Interviewer: The target is a bacterial nitrile hydratase alpha/thiocyanate hydrolase gamma domain-containing protein.

Target sequence: MMDMDALRRSIADRLSAGLQTEVWPRAETSEEVNAIVNRLQLEAGDDLDKKLIIAGFTDHTIEAEGMPQPCETCMYYKVHARCCDLPELMLPVEPAWSCRLWRI

Starting binder: SRKRREIMRLTYDLLMELREILGEYSDDVRVHADFHKSGEVILEYSLPKNIPEEIRKKSLERIDEYFSLIRGVIEQ

Designer: Every structure and outcome here is computed rather than measured.

Interviewer: The first swap is R30K. The binder's strand residue Arg30 forms a salt bridge with target Asp85, near the like-charged Lys78. Tighter or looser?

Designer: Neither; predicted affinity matches the parent, our best design so far. Lysine keeps the positive charge, and presumably both the attraction and the repulsion.

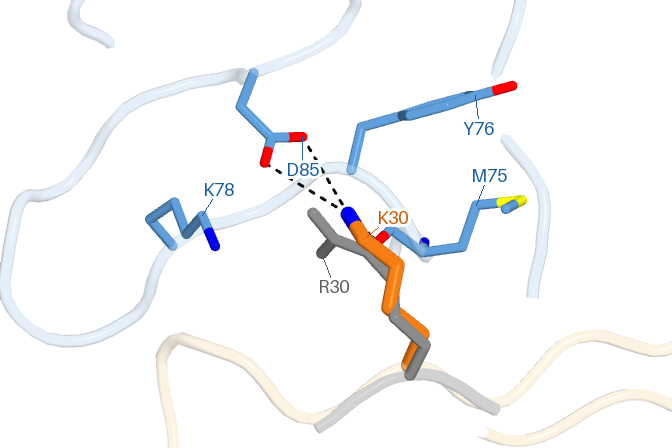
R30K beside target Lys78 and Asp85, with the old side chain gray, the new one orange and target residues blue. The close-ups each come from a single predicted structure, whose polar contacts are dashed; the text counts only contacts that most of the models share.

Interviewer: Summarise E24D with D34N. Loop residue Glu24 grazes target His80, and strand residue Asp34 pairs with target Arg103.

Designer: Predicted binding is unaltered, so the parent stays. Asp24 remains peripheral, while Asn34 trades the salt bridge for hydrogen bonds to target Ser30 and Arg103, which may compensate.

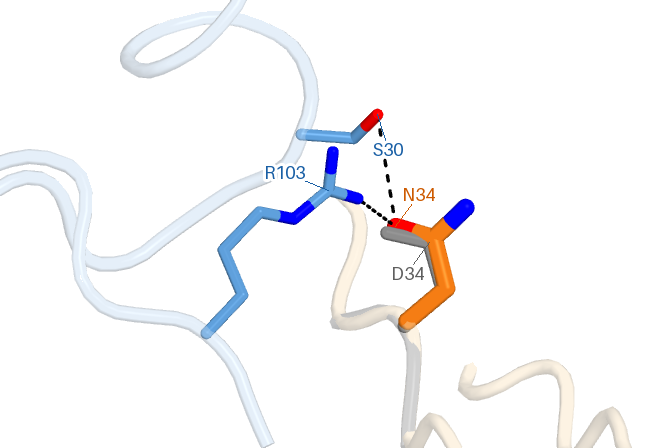
D34N with target Ser30 and Arg103.

Interviewer: Does M8L with H32N improve recognition? Helical Met8 rests against target Met67, Trp102 and Ile104. Strand residue His32 touches target Met75 and hydrogen-bonds to Arg103 and Ile104.

Designer: No; modelled recognition is unaffected, and neither swap is kept. Leu8 makes only glancing contact, and Asn32 retains target Met75 and the Ile104 backbone bond. Some lost packing seems tolerable here.

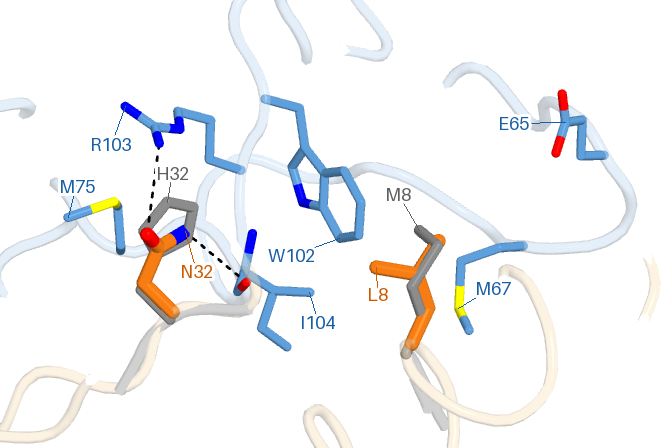
M8L and H32N among target Met67, Met75, Trp102, Arg103 and Ile104.

Interviewer: How does D28G rank? Loop residue Asp28 forms a salt bridge with target Lys78.

Designer: Level with the parent in the predictions, so it is set aside. Glycine makes no lasting contact, suggesting the bridge contributes little.

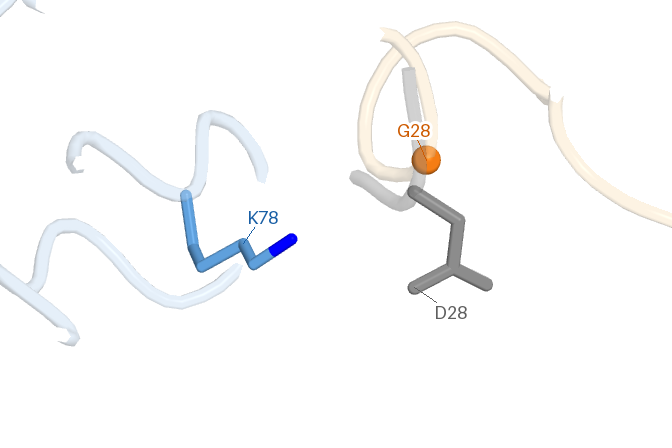
D28G beside target Lys78.

Interviewer: Is E24K with F35Y tighter or looser? Glu24 brushes target His80, and strand residue Phe35 bonds backbone to backbone with target Ser30.

Designer: Neither, as modelled, and the parent stands. Both contacts persist, plausibly because one is marginal and the other uses the backbone. Binder Asp27 gains a hydrogen bond to target Ala81 without evident benefit.

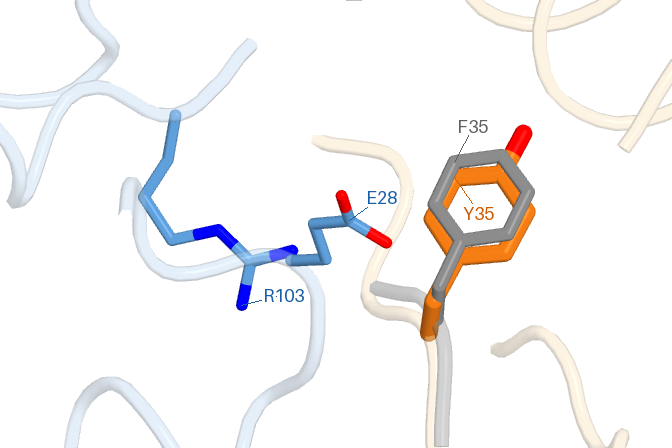
F35Y with target Glu28 and Arg103.

Interviewer: What follows from G23Q with F35Q? Loop residue Gly23 bonds through its backbone to target His80, as Phe35 does to target Ser30.

Designer: Greatly reduced predicted binding, so the candidate is dropped. No reliable bound arrangement emerges. The loop may need glycine's flexibility, or position 35 an aromatic ring, but contacts cannot tell us.

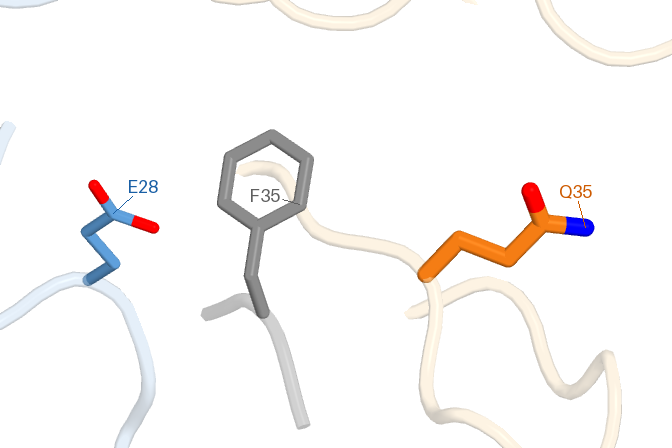
F35Q near target Glu28, with the candidate overlaid on the parent's pose.

Interviewer: Does L15K with E24K improve recognition? Helical Leu15 lies against target Thr73, while Glu24 skims target His80.

Designer: Yes, predicted recognition improves, and this becomes the parent. Lys15 hydrogen-bonds to the backbone of target Thr73, Lys24 stays marginal, and binder Asp27 again reaches target Ala81. An amine suits a backbone carbonyl, making Lys15 a plausible contributor, though it is never tested alone.

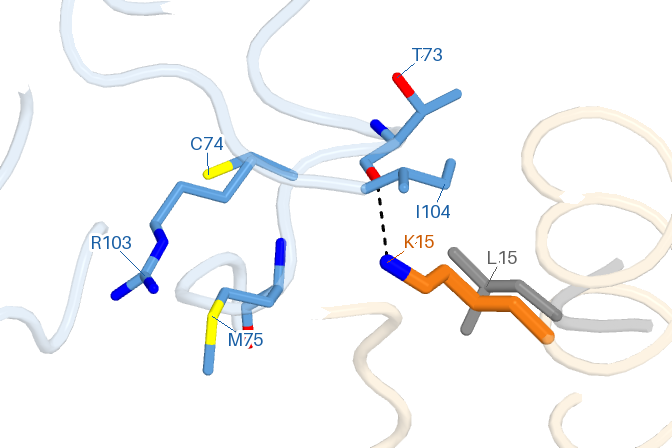
L15K near target Thr73, Met75 and Ile104.

Interviewer: Where does M8Y with D27Y rank? Met8 touches target Met67 and Trp102. Loop residue Asp27 hydrogen-bonds along target Lys78, Val79, His80 and Ala81.

Designer: Below the parent in predicted binding, so it is discarded. Tyr8 keeps its partners and adds target Ile104, but Tyr27 merely leans on target His80. Binder Arg4 also loses its salt bridge, and Ala33 its backbone bond. The lost polar contacts may outweigh the added packing.

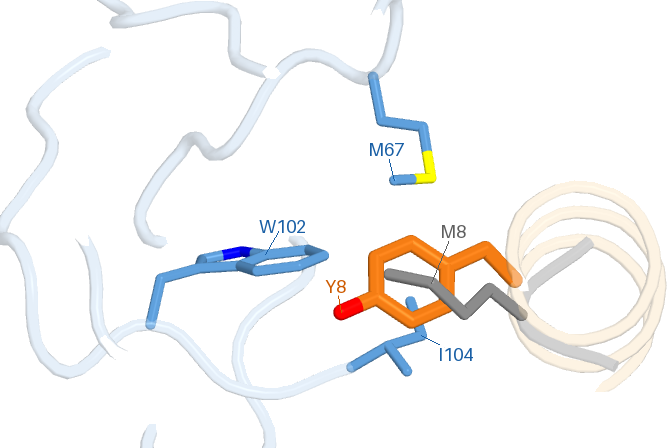
M8Y with target Met67, Trp102 and Ile104.

Interviewer: Is S26T tighter or looser? Loop residue Ser26 hydrogen-bonds to target His80.

Designer: Tighter, by prediction, and it is carried forward. Thr26 instead nestles against target Val79, while binder Asp34 loses a bond to target Ser30. Threonine's extra methyl group probably suits the nonpolar valine.

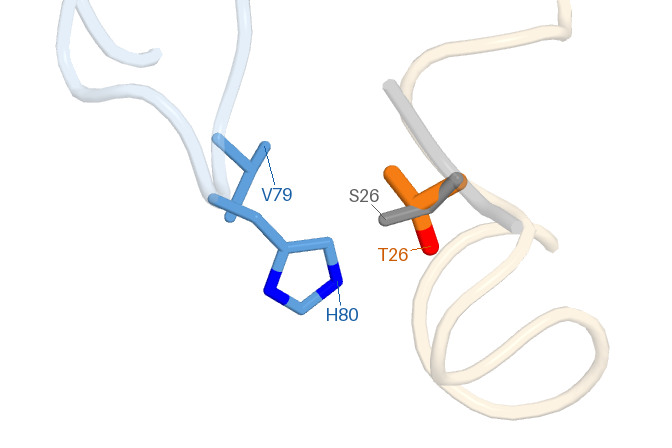
S26T beside target Val79 and His80.

Interviewer: Summarise D27H with F35M. Asp27 holds the target loop from Lys78 to Ala81, and Phe35 has its backbone bond to target Ser30.

Designer: Modelled binding falls sharply, and the parent stays. With no trustworthy pose, contacts offer no explanation. Histidine may fit that loop poorly, but either swap could be responsible.

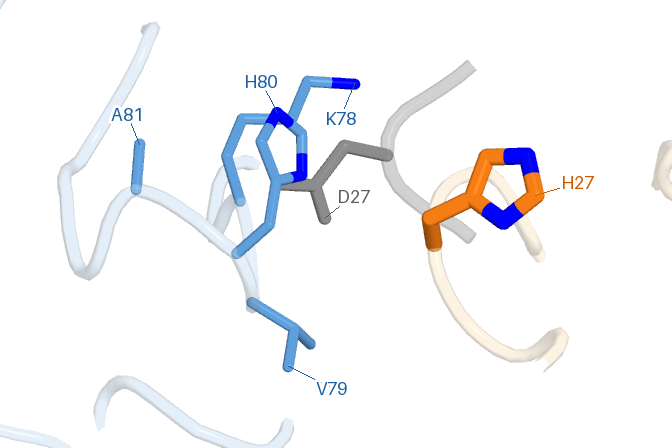
D27H with target Lys78, Val79, His80 and Ala81.

Interviewer: Does K15G with T26N improve recognition? Lys15 now bonds to the backbones of target Thr73 and Ile104, and Thr26 touches target Val79.

Designer: No, predicted recognition is far worse, so both are dropped. Gly15 loses contact, Asn26 only brushes the target loop, and binder Gly23 and Asp27 lose backbone bonds. Glycine may also destabilise the helix, while asparagine lacks threonine's methyl group.

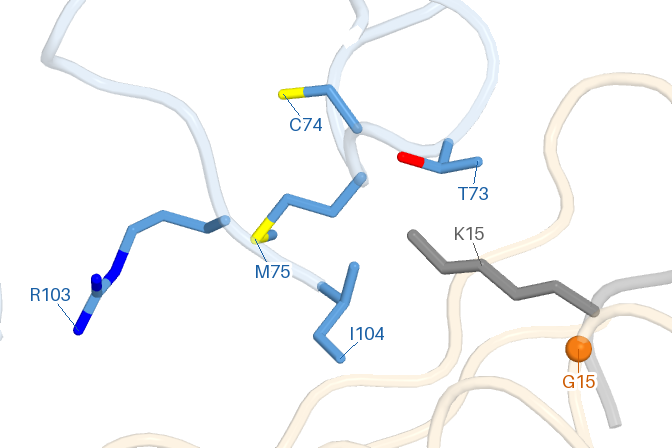
K15G near target Thr73, Met75 and Ile104.

Interviewer: How does T26N with D27W rank? Both old residues lie against target Val79, with Asp27 hydrogen-bonding along that loop.

Designer: Far below the parent, as computed, and it is not kept. Asn26 hardly reaches target Val79, Trp27 has no stable contact, and binder Gly23 releases target His80. Tryptophan may be too bulky, although T26N also appears in the previous candidate.

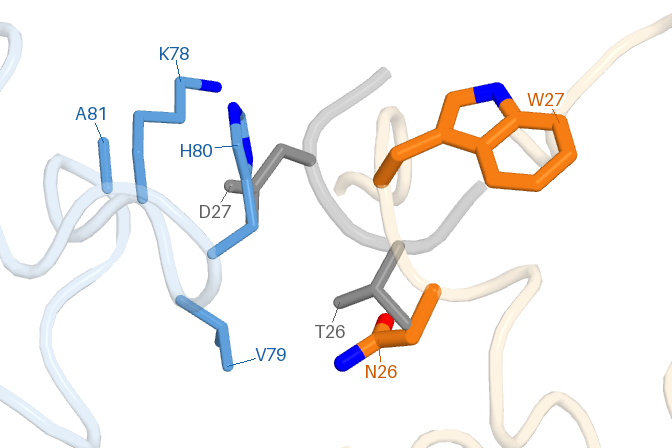
T26N and D27W beside target Lys78, Val79, His80 and Ala81.

Interviewer: Is M8V with D27N tighter or looser? Met8 covers target Met67, Trp102 and Ile104, and Asp27 has the same loop contacts.

Designer: Much looser in the prediction, so the parent remains. Val8 keeps those partners, and Asn27 keeps most of its own, losing the target's Ala81 bond and Val79 packing. That hardly explains so large a drop. The missing charge or valine's weak helix preference might matter.

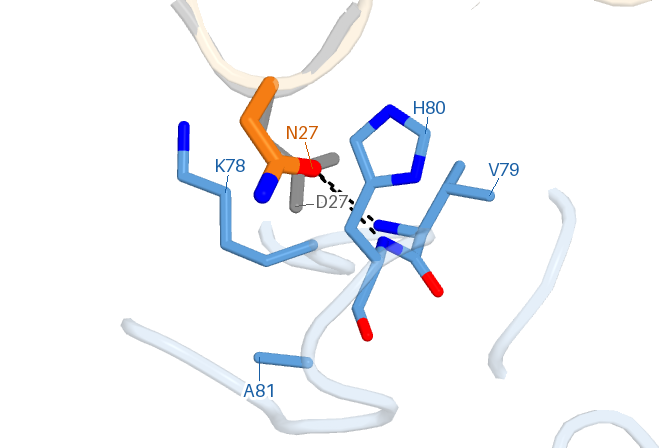
D27N with target Lys78, Val79, His80 and Ala81.

Interviewer: What is the consequence of R19P with F35Y? Helical Arg19 bonds to the backbone of target Glu72 and touches Val79; Phe35 pairs with target Ser30.

Designer: Greatly reduced predicted binding, and neither is retained. Tyr35 keeps its bond, but Pro19 loses contact, and binder Arg4 and Lys15 lose hydrogen bonds. Proline plausibly distorts the helix, given that F35Y is tolerated in an earlier pairing.

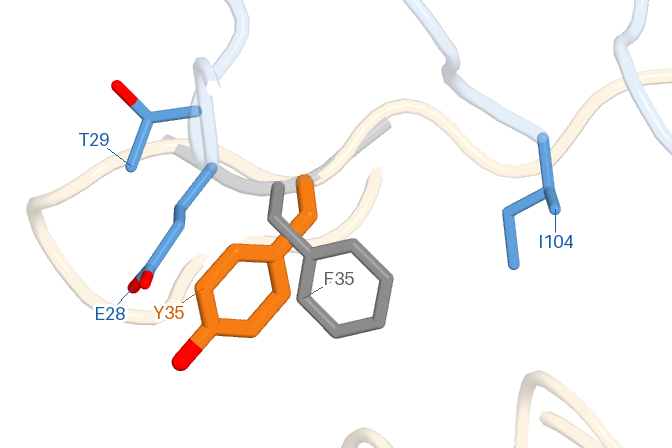
F35Y near target Glu28, Thr29 and Ile104.

Interviewer: Does Y12R with M16Y improve recognition? On the helix, Tyr12 touches target Thr73, while Met16 has no consistent partner.

Designer: Yes, modelled recognition improves, giving a new parent. Both new residues press against target Thr73, and Tyr16 hydrogen-bonds to target Glu72. Its ring and hydroxyl may extend the interface, though the gain belongs to the pair.

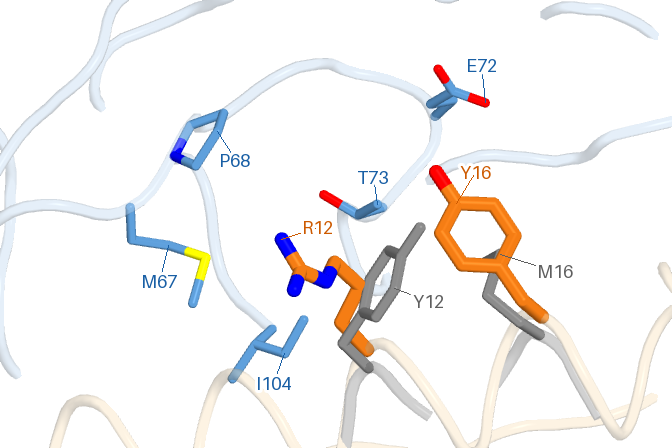
Y12R and M16Y with target Met67, Glu72 and Thr73.

Interviewer: Where does V31R with H32M rank? On the strand, Val31 grazes target Met75 and Ile104; His32 touches target Met75 and hydrogen-bonds to Arg103.

Designer: Far below the parent in predicted binding, so it is dropped. Arg31 bonds to the backbone of target Ile104, but binder Ala33 loses its own bond there, and Met32 only skims target Met75. The pair may disturb how the strand sits.

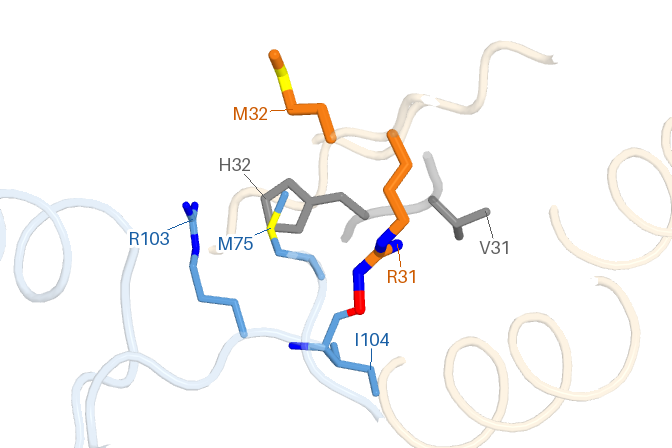
V31R and H32M near target Met75, Arg103 and Ile104, with the parent overlaid on the candidate's pose.

Interviewer: Which design is best overall?

Designer: The one carrying Y12R, L15K, M16Y, E24K and S26T. It is predicted to bind far better than the start, with a confidently modelled interface.

Final sequence: SRKRREIMRLTRDLKYELREILGKYTDDVRVHADFHKSGEVILEYSLPKNIPEEIRKKSLERIDEYFSLIRGVIEQ

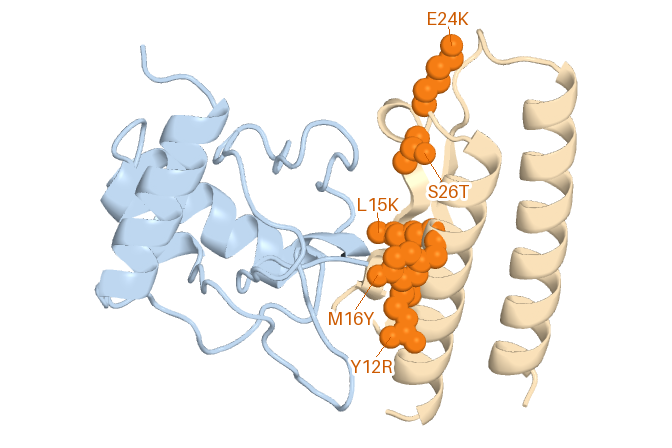
The final complex, with the target pale blue, the binder pale orange and changed side chains as orange spheres.

Interviewer: What does this target want from a binder?

Designer: The predictions favor a helix offering long hydrogen-bond donors: Lys15 to the backbones of target Thr73 and Ile104, and Tyr16 and Arg19 to target Glu72. Binder Arg12 sits alongside, Met8 covers a nonpolar patch, and Arg4 pairs with target Glu65.

In the binder's loop, they favor Gly23, a methyl-bearing Thr26 against target Val79, and a small, acidic Asp27. Every candidate replacing Asp27 fares worse, though always with a second swap. Along the strand, they favor keeping His32 and the backbone bonds from Ala33 and Phe35 to target Ile104 and Ser30.

Binder positions 24, 28 and 30 appear tolerant of the swaps tried. The predictions argue against glycine or proline in the contacting helix, bulky replacements for Asp27, and changes that unseat the strand.